The target is an ACT domain-containing protein from an Actinomycetota bacterium.

Target sequence: MREFTVTLANRPGQLAQLAKLLADHGVHLESLAAVALDGESIVRFLPQEPGLARRALDEAGLHYEEHPVLDTFVHGNTDALVELTEQLARAGVNIESMYLLHTNAEGRHFALIVDDTEAARSTLGT

Starting nanobody, numbered sequentially rather than by an antibody scheme: QVQLVESGGGLVQAGGSLRLSCAASGRTDDINFMGWFRQAPGKERDIVAAIFKKSGDPYYADSVKGRFTISRDNAKNTVYLQMNSLKPEDTAVYYCNALSVSGGELEGYDSWGQGTQVTVSS

All structures and binding effects here are model predictions, and none is an experimental finding.

The mutant carrying F52M, S55E and P58R is predicted to bind far more weakly than the starting design. All three mutations sit in CDR2, where F52 packs against the target's H25, L52, R55 and E59, and the backbones of binder S55 and P58 hydrogen-bond to target E59 and R55, respectively. Losing the aromatic ring and placing a glutamate near the target's E59 could both hurt, but the mutant has no reliable pose to inspect. The start remains the working design.

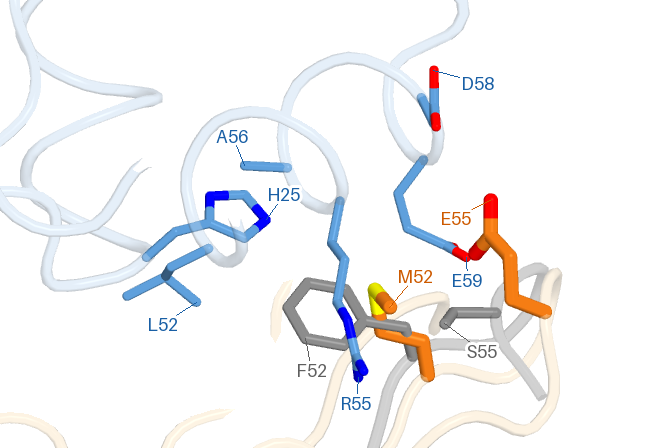
F52M and S55E overlaid on the earlier pose near target H25, L52, R55 and E59, with old side chains gray, new ones orange and target residues blue. Here and below, any dashes link polar atoms that lie close in one sampled model; the description keeps to bonds found in a majority of the models.

For F33Y with S55I, the predicted effect on binding is strongly unfavorable. The binder's F33, in CDR1, rests on target H25, and tyrosine adds a hydroxyl to that ring, while isoleucine puts a branched side chain in CDR2. The model cannot place this mutant with confidence, and neither mutation is kept.

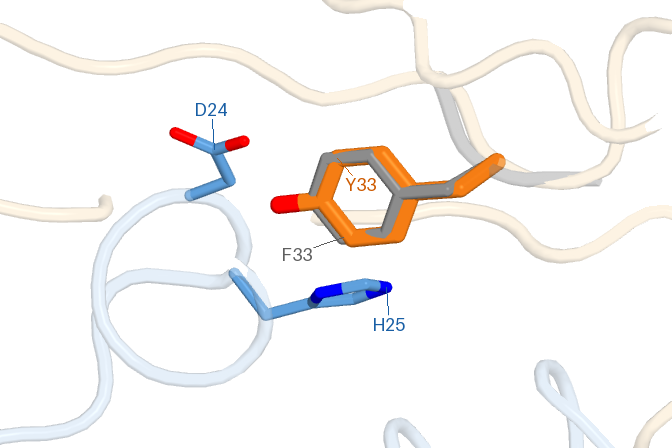
F33Y overlaid on the earlier pose, beside target D24 and H25.

Relative to the working design, F33L with G103N greatly weakens the predicted association. Leucine removes the flat face that meets target H25. In CDR3, G103 makes a backbone-to-backbone hydrogen bond with target A60, which may need glycine's flexibility. Without a dependable pose, I cannot separate the two effects.

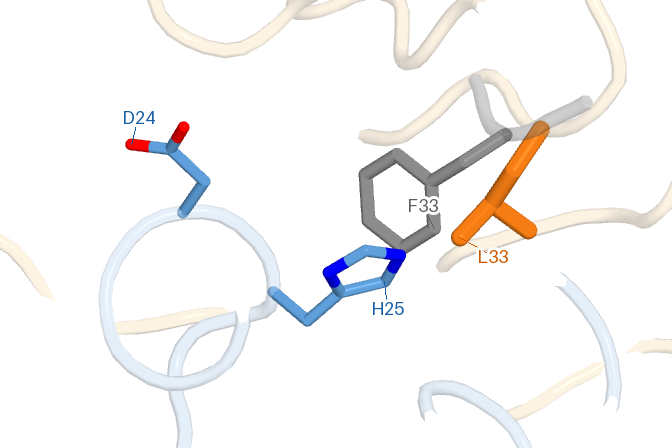
F33L overlaid on the earlier pose, near target D24 and H25.

Modelled with the target, the F33R, F52Y and G103P mutant appears to be a far weaker binder. It alters both phenylalanines that lean on target H25, and proline restricts the CDR3 backbone where it meets target A60. No convincing complex emerges, so the starting design stays.

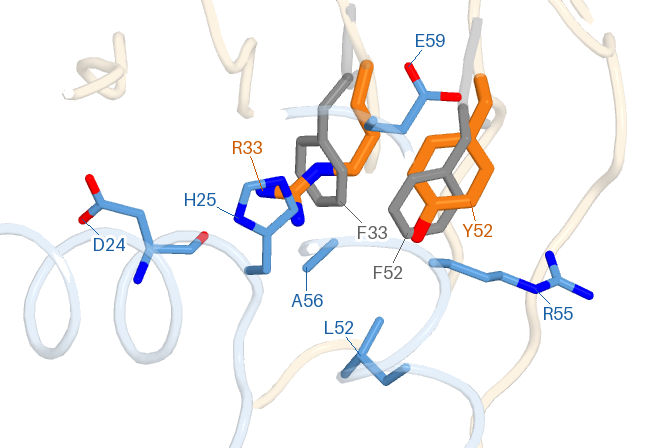
F52Y and F33R overlaid on the earlier pose, with target H25, L52, R55 and E59.

The binder bearing D110N is predicted to engage the target more tightly than the working design does. In CDR3, D110 forms a salt bridge with target K20 but also sits close to the like charge of target D24. Asparagine, neutral and nearly the same shape, gives up the salt bridge and hydrogen-bonds to D24. I infer that turning this repulsion into a hydrogen bond is worth more than the lost ion pair. This mutant becomes the working design.

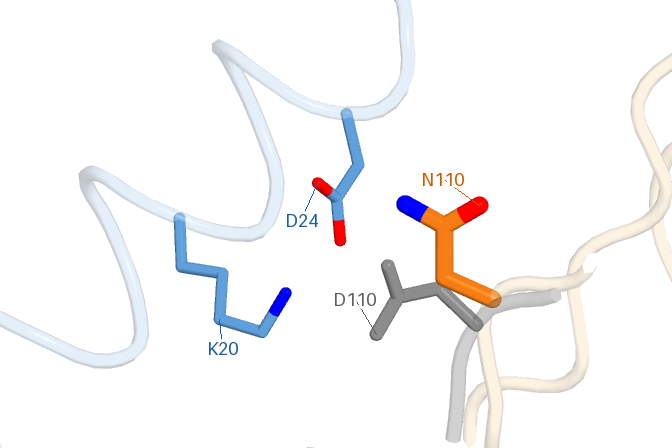
D110N with target K20 and D24.

Here is what S55G, L99S and N110D do together: they sharply lower the predicted affinity. Glycine removes the binder side chain now lying against target R55, serine shrinks the CDR3 leucine that covers target D24 and H25, and aspartate restores the negative charge at binder position 110. The pose is uncertain, but since the starting design docks with that aspartate, the reversion alone is unlikely to explain the loss.

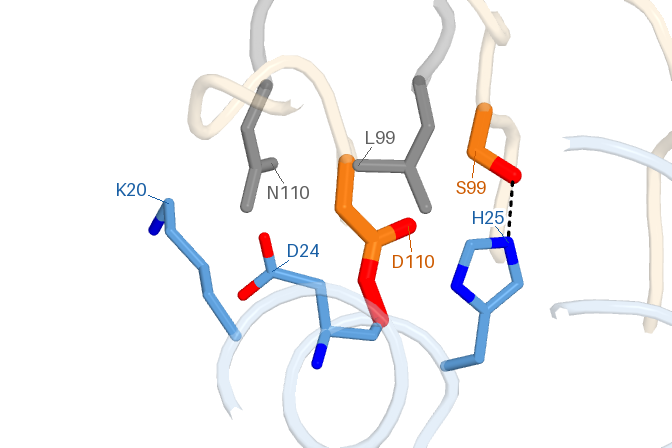
L99S and N110D with target K20, D24 and H25.

All told, the F52L, Y59W and N110T mutant is predicted to bind much more weakly. The binder's F52 and Y59 both pack on target L52 and R55, and this mutant shrinks one while enlarging the other. Threonine may also be too short to keep the asparagine's hydrogen bond to target D24. With no trustworthy pose, these remain guesses.

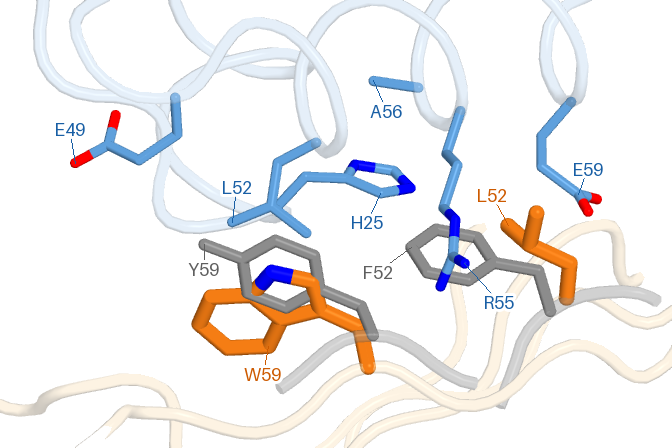
F52L and Y59W with target H25, E49, L52, R55 and E59.

The computed effect of N32W, F52P and Y59I is strongly unfavorable. In CDR1, N32 only grazes target E59, and tryptophan adds considerable bulk there. The other mutations strip the CDR2 aromatic rings from target L52 and R55, and proline may distort the loop as well. The model finds no clear way to dock it.

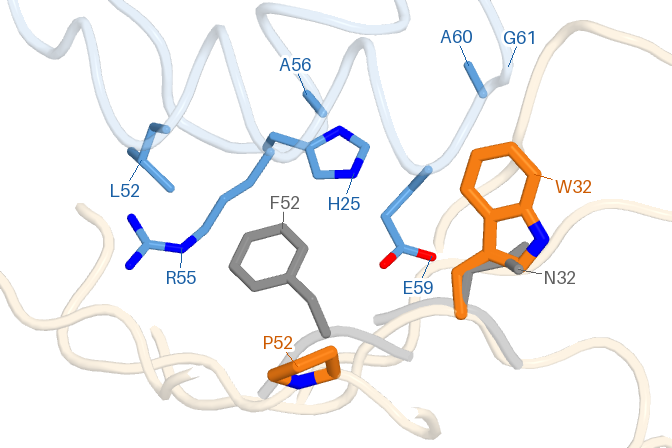
F52P and N32W overlaid on the earlier pose, near target H25, L52, R55 and E59.

Combining N32I, F33Y and Y59I greatly weakens the predicted association. Binder F52 is intact this time, but the rings against target H25 and against target L52 and R55 both change, and again the pose is unreliable. F33Y and Y59I have each appeared in another weak mutant, though never alone. The working design still carries only D110N.

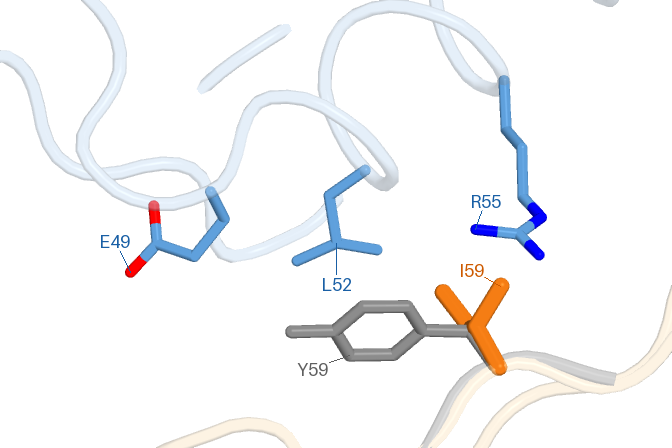
Y59I overlaid on the earlier pose, with target E49, L52 and R55.

In the model, the G56K, L99I and G108F mutant looks like a stronger binder. Where CDR3 had a glycine with no steady contact, F108 now lies across the target's helical K20, L21 and D24. Binder I99 keeps the leucine's packing on target D24 and H25, and binder K56 makes no lasting contact. Elsewhere, binder N32 gains a hydrogen bond to target E59, and binder I47 and L106 reach target G26 and Q14, while binder F52 and Y59 leave target H25 and R55, respectively. Burying a ring against leucine and the lysine's aliphatic stem is a plausible source of the gain, but it is not tested alone. All three mutations enter the working design.

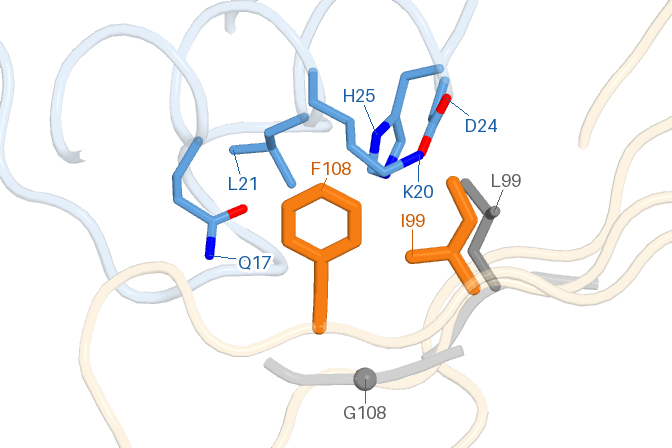
L99I and G108F with target Q17, K20, L21, D24 and H25.

The binder bearing I31A and E105G is expected to engage the target about as tightly as the working design. Binder position 31, in CDR1, has no stable contact either way, and G105 in CDR3 only brushes target L21, A60 and L62. Binder N32 picks up a hydrogen bond to the backbone of target E59, while binder L106 slips off target Q14. Neither mutation is adopted.

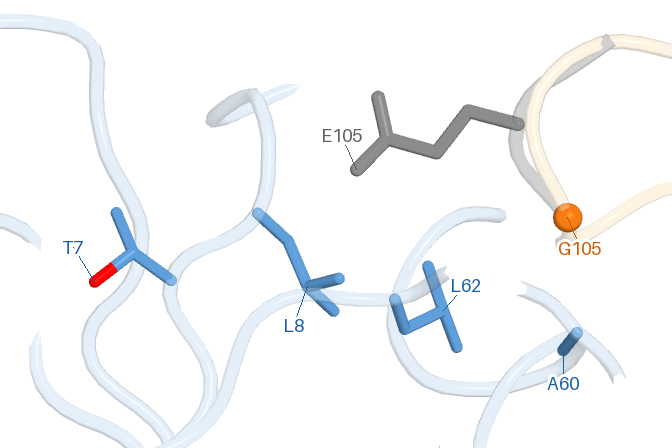
E105G near target T7, L8, A60 and L62.

Together, N32H, F108E and N110R lower the predicted affinity. Binder H32 still packs on target E59 but lacks the asparagine's hydrogen bond. Binder E108 trades the ring's packing for a negative charge near target D24, while binder R110 forms a salt bridge with D24 and hydrogen-bonds to its backbone. CDR2 shifts too, with F52 and Y59 gaining packing and S55 losing its backbone bond to target E59. The new salt bridge apparently cannot cover the losses, and the working design stands.

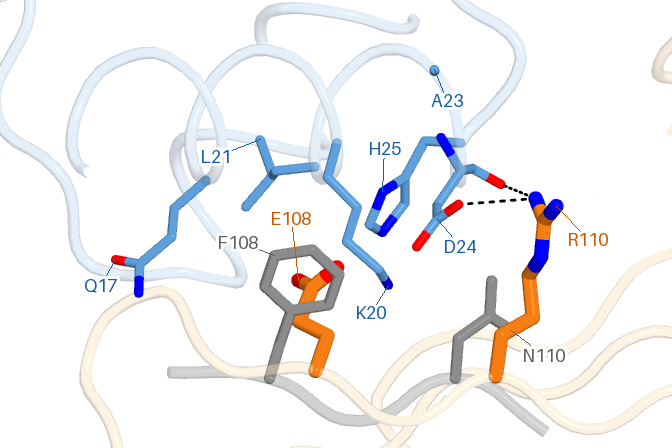
F108E and N110R with target K20, L21, D24 and H25.

Overall, the N97V mutant is predicted to bind no differently. At the base of CDR3, N97 makes only a glancing contact with target D24, and valine makes no steady one. Binder N110 also loses its packing on D24. The asparagine at 97 seems to contribute little, but with nothing gained, it stays.

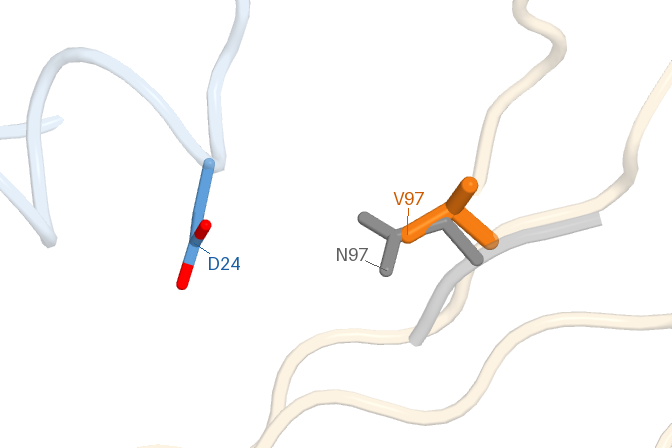
N97V beside target D24.

For M34N with E105G, the predicted effect is favorable. Binder position 34, in CDR1, has no steady target contact as either methionine or asparagine, and binder G105 again just skims target L21, A60 and L62. The contacts do not explain the gain. Since E105G makes no difference when paired with I31A, M34N may act indirectly on loop shape, but neither is tested alone. Both join the working design.

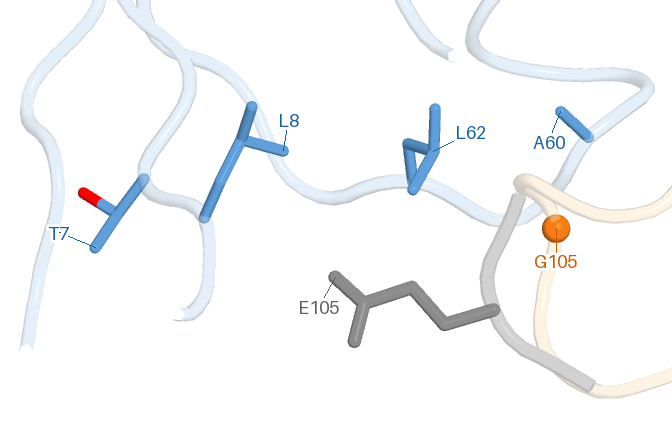
E105G with target L8, A60 and L62.

Compared with the working design, S55I, F108G and N110L leave the predicted association about the same. Binder I55 packs on target D58 and E59 rather than R55 and keeps its backbone bond to E59. Binder G108 exchanges ring packing for a backbone hydrogen bond to target K20, and binder L110 rests on target D24 without hydrogen-bonding. Among other shifts, binder D57 gains a salt bridge with target R55, and binder K54 loses its bond to the target's D58 backbone. Gains and losses seem to cancel, so neither F108 nor N110 is indispensable in this setting. The mutations are not kept.

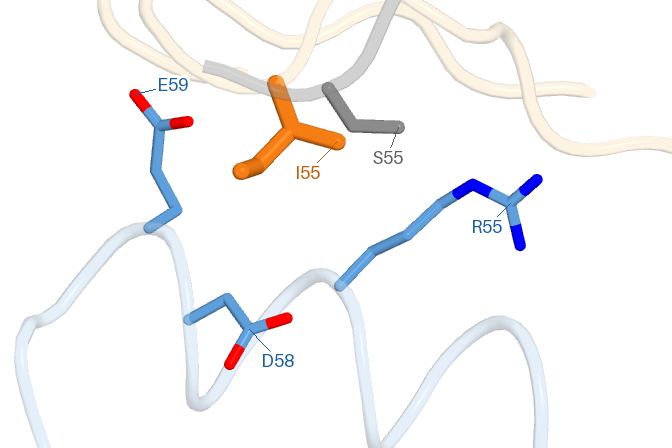
S55I with target R55, D58 and E59.

Modelled in the complex, the F33W mutant appears to be a weaker binder. The larger ring keeps the contact with target H25 and extends to target L52, but the binder's framework I47 loses its packing on target G26. My reading is that this spot fits phenylalanine closely and the indole disturbs its surroundings. F33 stays.

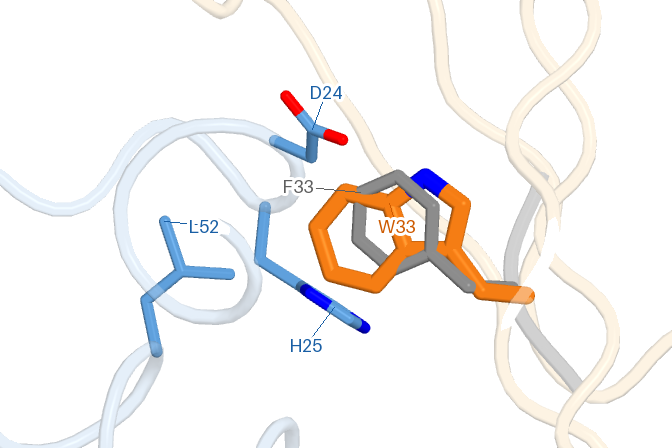
F33W with target D24, H25 and L52.

The binder bearing T28I, I31A and E107S is predicted to hold the target about as tightly as the working design. None of these positions, two in CDR1 and one in CDR3, makes steady contact before or after mutation, which probably explains the indifference. The working design is unchanged.

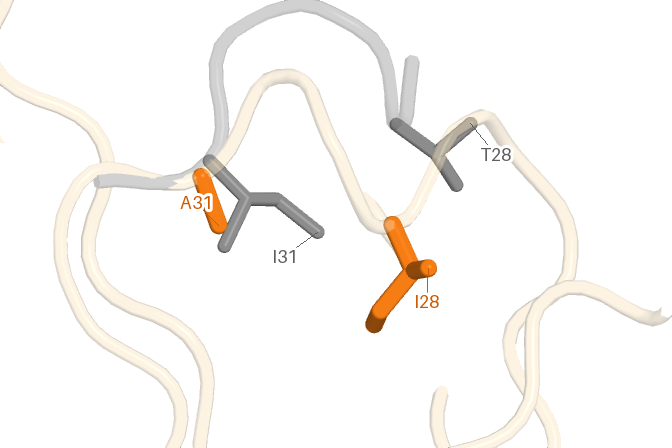
T28I and I31A, with the old binder overlaid on the new pose and no target residue close enough to draw.

The best design is therefore the one reached with M34N and E105G, which also carries G56K, L99I, G108F and D110N. It has a confidently modelled interface and is predicted to bind far more strongly than the start.

Final sequence: QVQLVESGGGLVQAGGSLRLSCAASGRTDDINFNGWFRQAPGKERDIVAAIFKKSKDPYYADSVKGRFTISRDNAKNTVYLQMNSLKPEDTAVYYCNAISVSGGGLEFYNSWGQGTQVTVSS

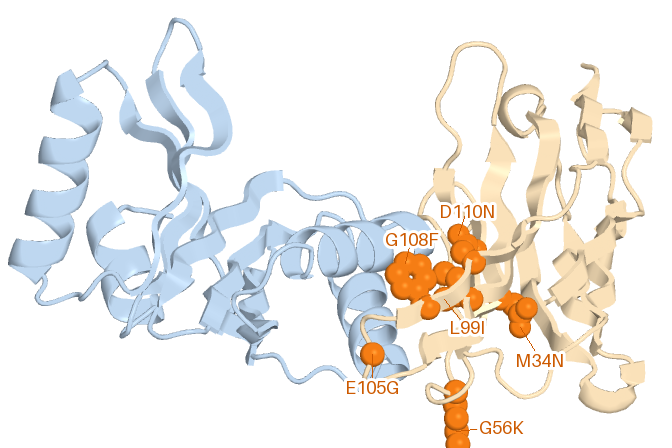
The whole final complex, with the target pale blue, the binder pale orange and the side chains that differ from the start as orange spheres.

The predictions favor a binder that covers two helical stretches of the target. Against the one from Q17 to H25, they favor hydrophobic CDR3 side chains: L106 on target Q17 and L18 and nearby L62, I99 on target D24 and H25, and F108 on target K20, L21 and D24, although the last can be traded away alongside other changes. Binder position 110 does well with a neutral hydrogen-bond donor facing target D24. Binder position 33 prefers phenylalanine to tryptophan against target H25.

Against the stretch from target L52 to E59, the favored designs keep the binder's aromatic F52 and Y59, and a CDR2 backbone that hydrogen-bonds to target R55 and E59. Every mutant that changes either ring is predicted to bind far more weakly, though always with other mutations present. In the framework, D46 hydrogen-bonds to target H28, F37 packs on target G26, and I47 packs on target G26 and L52. The predictions argue against acidic side chains near target D24, extra bulk at binder position 33, and replacing several of the interface aromatics at once.